A tyrosine was the lone aromatic residue at a mostly helical site on the target, a hemerythrin-like domain-containing protein from Sphaerotilaceae. The rest of the site mixed aliphatic side chains with charged and polar ones.

Target sequence: MRTHVLPQTDFRADLMARDEVVALLVDDHQRAQHAFHQFDRLWAIGDHESCEALVRRTCALLTVHATLEEELFYPAVRKCPEIGAIERRLINEAEIEHLVVRILMSQLRRMRSDDTQFAPLVGVLGRYVTHHAQDVEQGILPRLTHASSVDWRGLSSALRRRRDELDRQWRDELSLESREYERQQDA

The starting design was a 90-residue minibinder: SPLDKELFRQLIDKVRELARKAKEDGGFTAQEAADEVYEAFKDAGDPRVAVVAQVVITLLQMMAGIATNQELIEALEEWADLIQEWLDKQ

Backbone model:
């Protein structure tokens, strides 16, 4: 039967691509949550220099992650006719959570570990990130099971390319911020 | 319910106003800024604005007594820009 492509073959490729997108987002959430647990351990032993480095790397991860969701993932899902008002509301809420997280990260970037509010603010950031991860993973993602109108293969590819671009930009930006930070400390 | 974009613009405008006050008066404090945001948005009818305003208030309160005037200005300006950039995408 050569004239009809087996629907199961097309189905499987789409399912694999969807699973790739989900894994990318969930892995980012898990890496961030692991970082907050590692912060607690490093803080407890007084390794404040490692805490500062960890916070910078975690903020970079979260910035890249949020940008991928905002630029690629959420728009692709919003265009899908299979989703309704509930899913759109959940995406709107997730984008508010992104704003809050970005504001918190902005403040943390200005702080040193000797600020008495540094560790408490990291804790607040961790709570918001955990809440956001739960909303996406338990609210949005399960509702996409039948979102067949999403170009999952195109989305998976675009997410990978965009992550590579953002990772390069952020790595350069982080390096410059580290040098400026060290200069301020020497002054 | 639909996003109240005008209320978010008012929050952005208030945060930028506070930055200008801090530039004009080196004695303007983070706590005074927090109080102004609270008074302006305590009865906000959009819970999303209320959440963002509360985050701003909390951060200003954490800065109170420890942040320099310049640090206050820079934070307020960056937060206003972040909220504006977010709003532009809505």
């Amino acid at each position: 039967m050569r004239t009809h492509v087996l629907p199961q073959t097309d189905f499987r490729a789409d399912l694999m691509a969807r699973d790739e997108v989900v894994a990318l987002l969930v892995d980012d959430h898990q890496r961030a949550q692991h970082a907050f647990h590692q912060f607690d351990r490093l803080w407890a032993i007084g390794d404040h220099e490692s805490c500062e480095a960890l916070v910078r790397r975690t903020c970079a991860l979260l910035t890249v992650h949020a940008t991928l969701e905002e630029e690629l993932f959420y728009p692709a899902v919003r265009k899908c006719p299979e989703i309704g008002a509930i899913e759109r509301r959940l995406i709107n809420e997730a984008e508010i959570e992104h704003l809050v997280v970005r504001i918190l990260m902005s403040q943390l970037r200005r702080m040193r570990s000797d600020d008495t509010q540094f560790a408490p603010l990291v804790g607040v950031l961790g709570r918001y990130v955990t809440h956001h991860a739960q909303d996406v993973e338990q609210g949005i993602l399960p509702r996409l099971t039948h979102a067949s109108s999403v170009d999952w293969r195109g989305l998976s590819s675009a997410l990978r390319r965009r992550r590579d671009e953002l990772d390069r930009q952020w790595r350069d930006e982080l390096s410059l911020e580290s040098r400026e930070y060290e200069r301020q400390q020497d002054a | 319910s639909p996003l109240d974009k005008e209320l978010f613009r008012q929050l952005i405008d208030k945060v930028r106003e506070l930055a200008r006050k801090a530039k004009e008066d080196g004695g303007f404090t983070a706590q005074e800024a927090a109080d102004e945001v609270y008074e302006a948005f305590k009865d906000a009818g959009d819970p999303r604005v209320a959440v963002v305003a509360q985050v701003v208030i909390t951060l200003l309160q954490m800065m109170a007594g420890i942040a320099t005037n310049q640090e206050l200005i820079e934070a307020l300006e960056e937060w206003a820009d972040l909220i504006q950039e977010w709003l532009d995408k809505q």

However believable, every structure and binding effect here was computed, not measured.

Binder helices 3 and 4 lay across target I96, L99, V100, I103 and L104. Each step made two substitutions in the reference, the best binder up to that point.

## Step 1: A75D and W79Y

Binder A75 only grazed target Q107 and R110, while W79, a turn along helix 4, rested on target I103 and Q107. With A75D and W79Y, the design came out far behind the start in the prediction.

D75 formed a salt bridge with target R110, and Y79 kept I103 and hydrogen-bonded to Q107, but binder E74 lost its backbone hydrogen bond to R110. The new polar contacts may not have repaid the cost of a smaller ring or a partly buried charge.

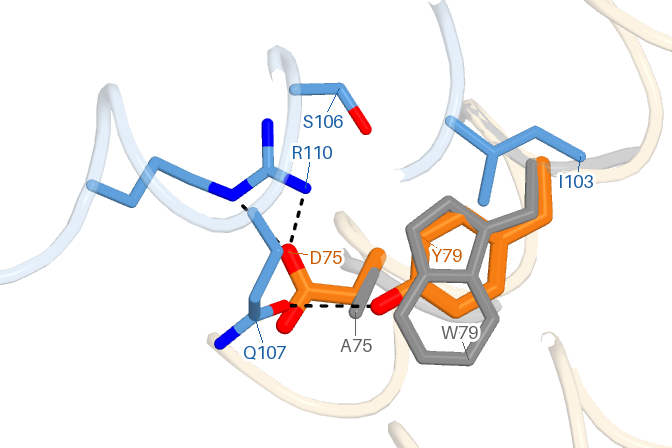
W79Y and A75D beside target I103, S106, Q107 and R110, with old side chains gray, new ones orange and target residues blue. Dashes in these pictures mark polar contacts in a single prediction; only those that persist from model to model count as bonds in the text.

## Step 2: M62R and E78R

M62R replaced a helix 3 methionine lying against target Q117 and L121. E78R reversed a helix 4 charge that had paired with target R109 and R110 and hydrogen-bonded to S106. The prediction put this pair far behind.

No reliable binding pose emerged. Arginine at 78 could have repelled the target's arginines, and at 62 it brought charge to a leucine contact.

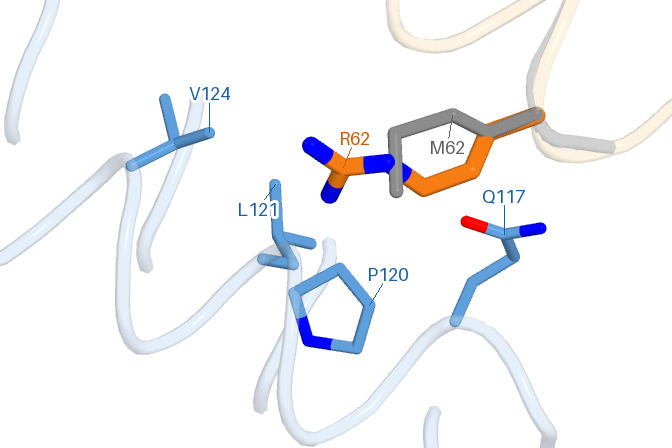
M62R, overlaid on the earlier design's pose, with target Q117, P120, L121 and V124.

## Step 3: L59F and I83E

L59F enlarged a helix 3 residue nestled among target L104, Q107 and L121, and I83E put an acid where helix 4 met target L99 and I103. The variant finished far behind in the prediction.

The binder could not be placed with confidence. Burying a carboxylate against hydrocarbon was a likely penalty, though the rigid ring might also have crowded its neighbours.

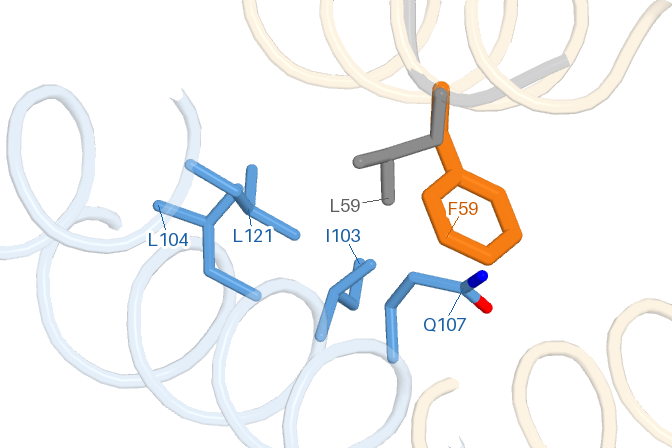
L59F, superimposed on the earlier pose, among target I103, L104, Q107 and L121.

## Step 4: I83M and Q90H

I83M exchanged the isoleucine on target L99 and I103 for an unbranched side chain. Q90H changed the binder's last residue, which only brushed target E95. This design came out ahead in the prediction and became the reference.

H90 lay against target E95 and hydrogen-bonded to it. M83 kept only L99, which binder F8 now also reached. Binder L82 lost target R102, and binder K89 lost its salt bridge to target E70. A better anchored terminus or easier packing around L99 may have outweighed those losses.

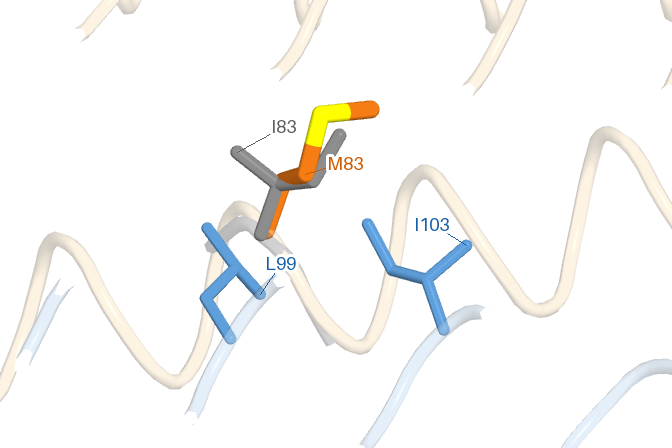
I83M next to target L99 and I103.

## Step 5: R48Q and W86F

On helix 3, binder R48 touched target I96. On helix 4, W86 covered target E95, I96 and L99 and hydrogen-bonded to the E95 backbone. R48Q with W86F moved ahead in the prediction, and both were carried forward.

Q48 still met I96, F86 kept the tryptophan's packing partners, and binder V55 gained the target tyrosine, Y128. The indole hydrogen bond thus looked dispensable. Either the compact ring or the removal of a charge beside I96 could have helped.

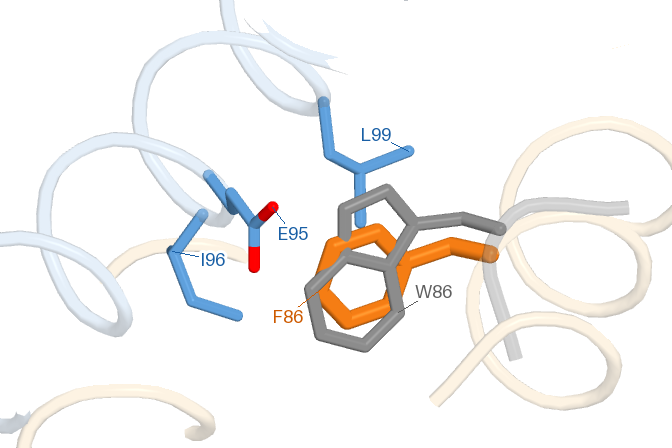
W86F against target E95, I96 and L99.

## Step 6: P2E and T29S

P2E and T29S altered binder loop residues that had no lasting contact with the target. The prediction came out about level, and the reference was kept.

E2 just grazed target N92, and S29 remained unengaged. Both positions were probably too peripheral to matter much.

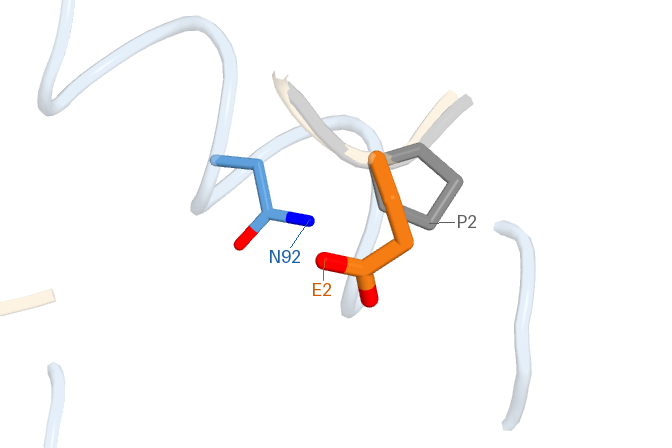
P2E near target N92.

## Step 7: M63Q and L82V

Binder M63, on helix 3, skimmed target Q107, and L82, on helix 4, sat on target I103. M63Q and L82V together fell behind in the prediction.

Q63 remained marginal, while V82 touched target R102 and I103, and binder M83 reached I103. Binder V55 lost target L104 and Y128, and the backbone hydrogen bond to target R110 passed from binder E74 to E71. This suggested a shift in seating that loosened helix 3.

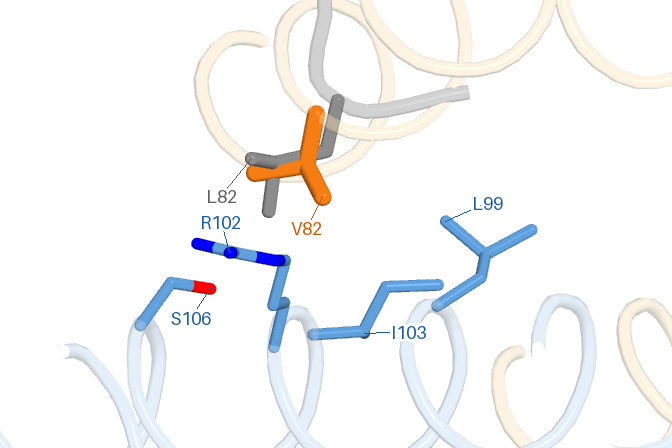
L82V with target L99, R102, I103 and S106.

## Step 8: Q48H and E78F

Q48H changed the binder's glutamine on target I96, and E78F replaced the glutamate that leaned on target S106 and paired with R110. In the prediction, the result trailed the reference.

H48 kept I96 and F78 kept S106, but that salt bridge was gone. Binder L59, M63 and L82 gained target I103, Q107 and R102, respectively. Extra packing apparently could not replace the charge pair, although histidine may have shared the blame.

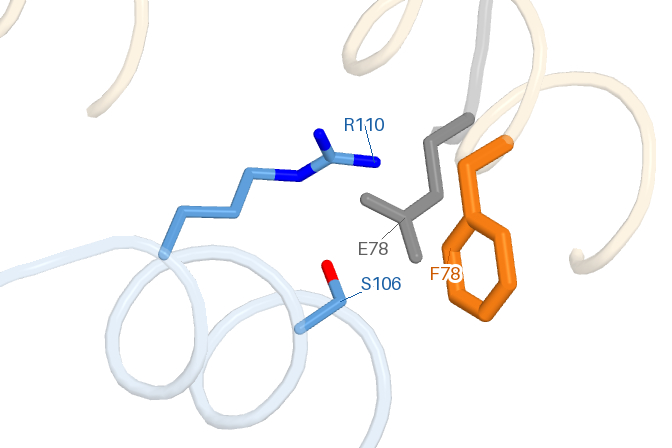
E78F beside target S106 and R110.

## Step 9: P47R and V55A

Both P47R and V55A lay in binder helix 3, where P47 made no consistent contact and V55 met target V100, L104 and Y128. The variant came out neither ahead nor behind in the prediction and was not adopted.

R47 found no partner, and A55 retained only V100. The contacts from position 55 to L104 and Y128 therefore seemed to contribute little.

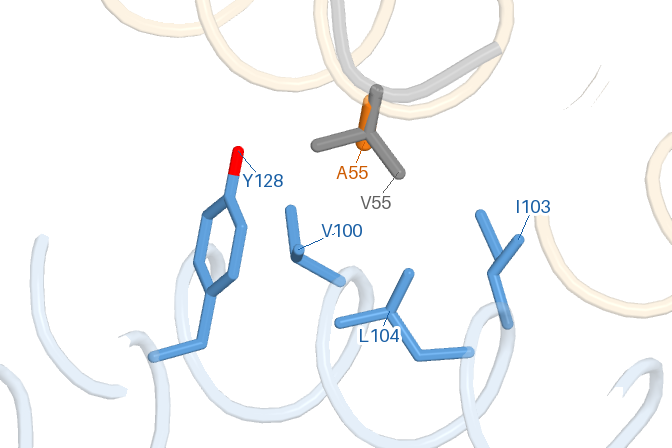
V55A facing target V100, I103, L104 and Y128.

## Step 10: V52M and L59K

V52M lengthened the helix 3 residue on target L99, and L59K placed a charge where leucine met target L104, Q107 and L121. The pair landed far behind in the prediction.

The modelled complex had no dependable arrangement. Lysine between two target leucines would probably be costly to strip of water, and methionine may have overfilled the space beside L99.

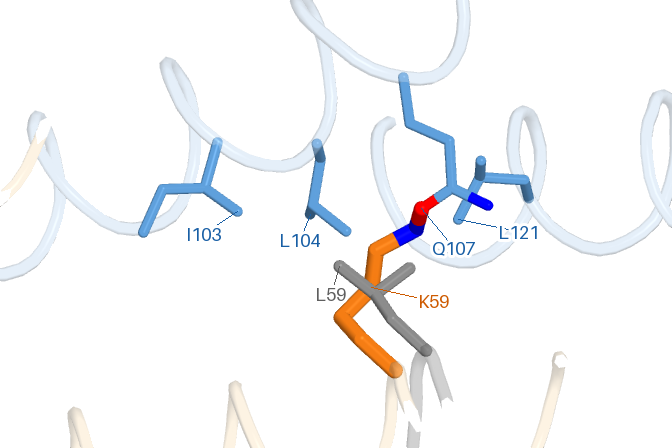
L59K with target I103, L104, Q107 and L121.

## Step 11: A75L and F86T

A75L enlarged the binder alanine that scarcely reached target Q107 and R110, while F86T removed the ring over target E95, I96 and L99. The prediction placed this design behind the reference.

L75 engaged target S106, Q107 and R110, but T86 held only L99. Among scattered gains and losses elsewhere, binder E74 gave up its backbone hydrogen bond to R110. Uncovering E95 and I96 plausibly cost more than the leucine added, or bulk at 75 was itself disruptive.

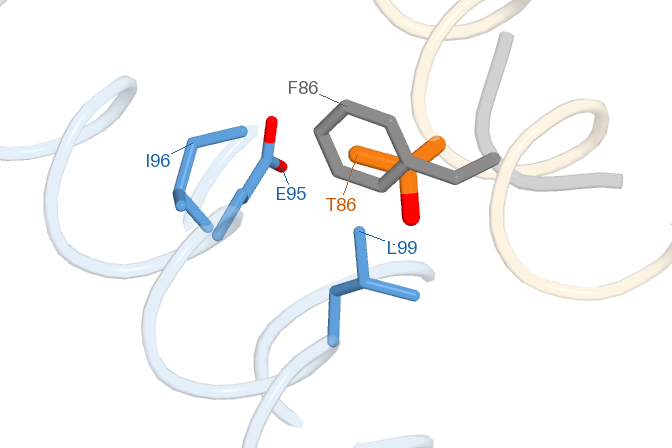
F86T opposite target E95, I96 and L99.

## Step 12: V55Y and E74Q

Binder V55 contacted target V100, L104 and Y128, and E74, on helix 4, held target R110 through a salt bridge and a backbone hydrogen bond. V55Y with E74Q drew roughly even in the prediction, so the reference stood.

Y55 added target V124 to valine's partners, whereas Q74 hardly touched R110. Both positions may have been tolerant, or a gain and a loss may have cancelled.

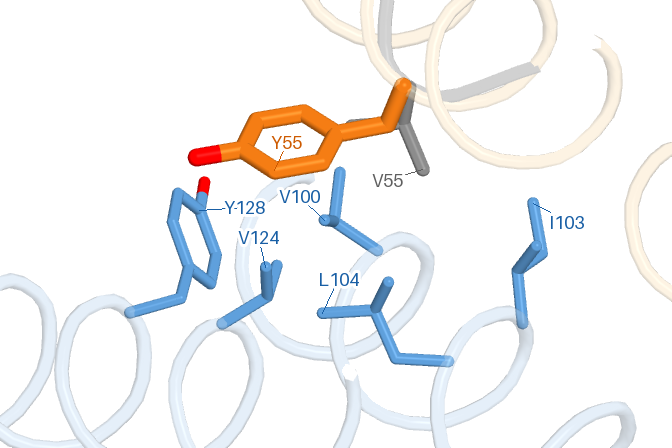
V55Y among target V100, I103, L104, V124 and Y128.

## Step 13: M63L and L82F

M63L changed the binder methionine at the fringe of target Q107, and L82F put a ring in place of the leucine on target I103. This variant came out behind in the prediction.

L63 settled against Q107, while F82 lay on target R102 and S106 and no longer on I103. The ring perhaps fitted poorly over the isoleucine, trading a hydrophobic partner for polar ones.

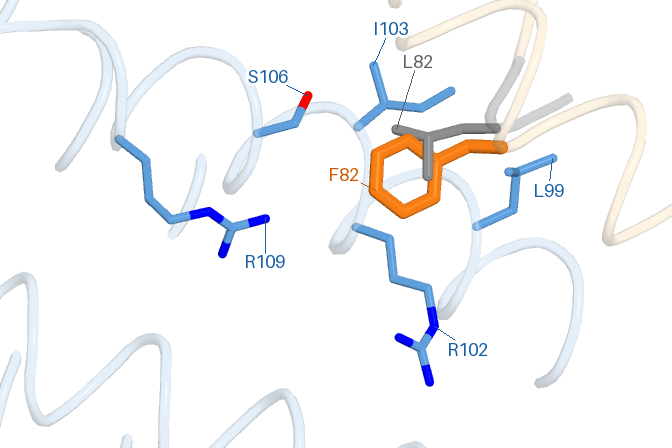
L82F near target L99, R102, I103, S106 and R109.

## Step 14: I66V and M83N

I66V trimmed a binder loop residue in faint contact with target D115, T116 and Q117. M83N made the side chain on target L99 short and polar. The design dropped far behind in the prediction.

Its placement on the target was uncertain. Asparagine, ill suited both to helices and to leucine surfaces, was the likelier cause. That echoed I83E, although neither was tested alone.

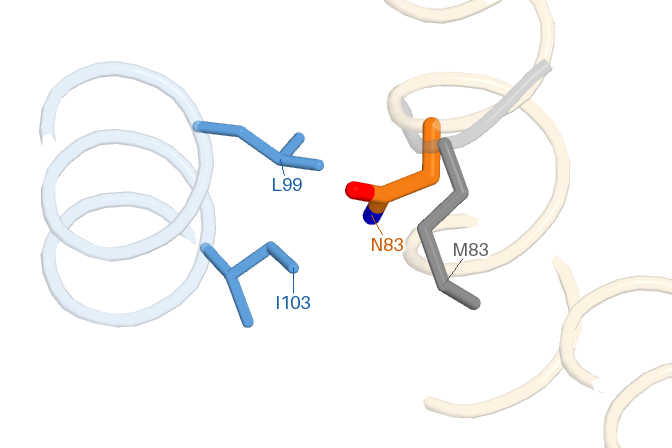
M83N, laid over the earlier design's pose, with target L99 and I103.

## Step 15: E74I and L82I

E74I removed a binder glutamate paired with target R110, and L82I moved the branch point of the side chain on target I103. The prediction showed about a tie, leaving the reference in place.

I74 made only glancing contact with R110, I82 met target R102 and I103, and binder M83 slipped off target L99. As in step 12, the salt bridge from 74 appeared optional, and isoleucine seemed to preserve enough aliphatic bulk at 82.

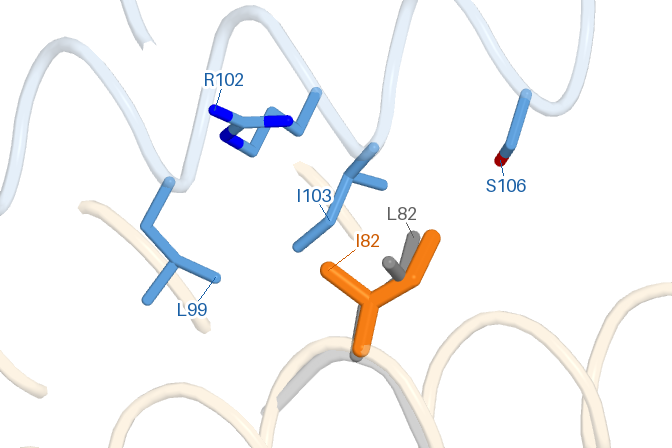
L82I alongside target L99, R102, I103 and S106.

## Step 16: L82I and F86L

L82I returned at the contact with target I103, now joined by F86L at the ring spanning target E95, I96 and L99. The combination ended far behind in the prediction.

I82 touched target L99, R102 and I103, but L86 kept only L99. Binder V55 lost target L104 and Y128, and binder M62 lost target P120. Since L82I had been tolerated in step 15, F86L was the probable cause, suggesting that position 86 needed a ring's reach as well as hydrophobicity.

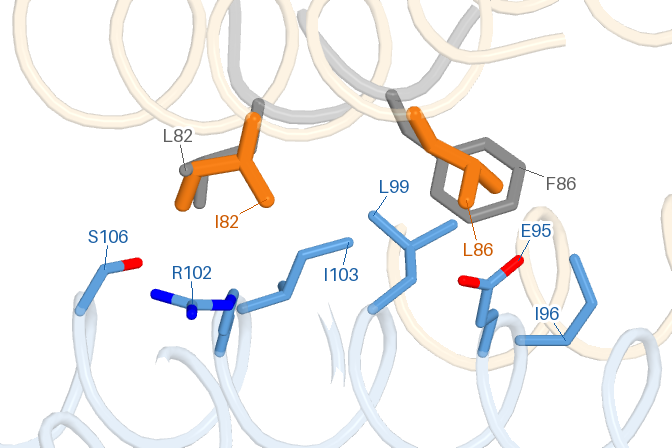
L82I and F86L with target E95, I96, L99, R102, I103 and S106.

## Step 17: E78G and F86P

E78G removed the binder side chain engaging target S106 and R110, and F86P replaced the ring on target E95, I96 and L99. The prediction left this variant far behind.

Neither new residue held any lasting contact. Binder L82 gained target R102, while binder M62 lost target P120. Beyond the missing contacts, glycine and proline both tend to destabilize helices and may have weakened helix 4.

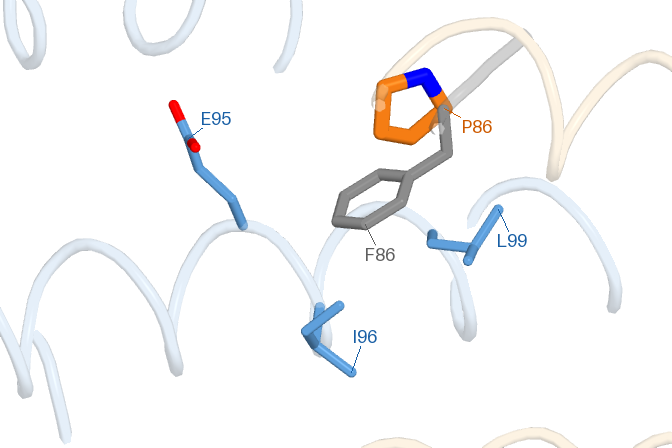
F86P near target E95, I96 and L99.

## The final design

The best design was the reference from step 5, carrying R48Q, I83M, W86F and Q90H. It came out far ahead of the start in the prediction, with a confidently modelled interface.

Final sequence: SPLDKELFRQLIDKVRELARKAKEDGGFTAQEAADEVYEAFKDAGDPQVAVVAQVVITLLQMMAGIATNQELIEALEEWADLMQEFLDKH

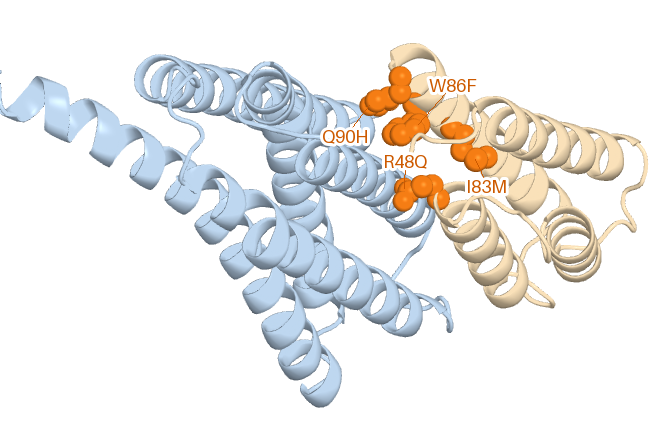
The final complex, with the target pale blue, the binder pale orange and side chains that differ from the start as orange spheres.

## What the target wanted

The predictions favored two intact helices presenting nonpolar side chains to the target's aliphatic stripe, though paired substitutions left each position's role an inference. On binder helix 3, V52 covered target L99, L59 covered L104 and L121, and M62 reached Q117, P120 and L121. On helix 4, the favored set was tryptophan at 79 and leucine or isoleucine at 82 over target I103, methionine at 83 by L99, and phenylalanine at 86 across E95, I96 and L99.

Polar binder residues suited the rim: E78 paired with target R110, H90 hydrogen-bonded to target E95, and Q48 lay beside target I96. Binder positions 55 and 74 accepted varied side chains. The predictions disfavored designs with charge at 59 or 62, a polar residue at 83, a larger residue at 75, valine or a ring at 82, no acid at 78, or no aromatic ring at 86.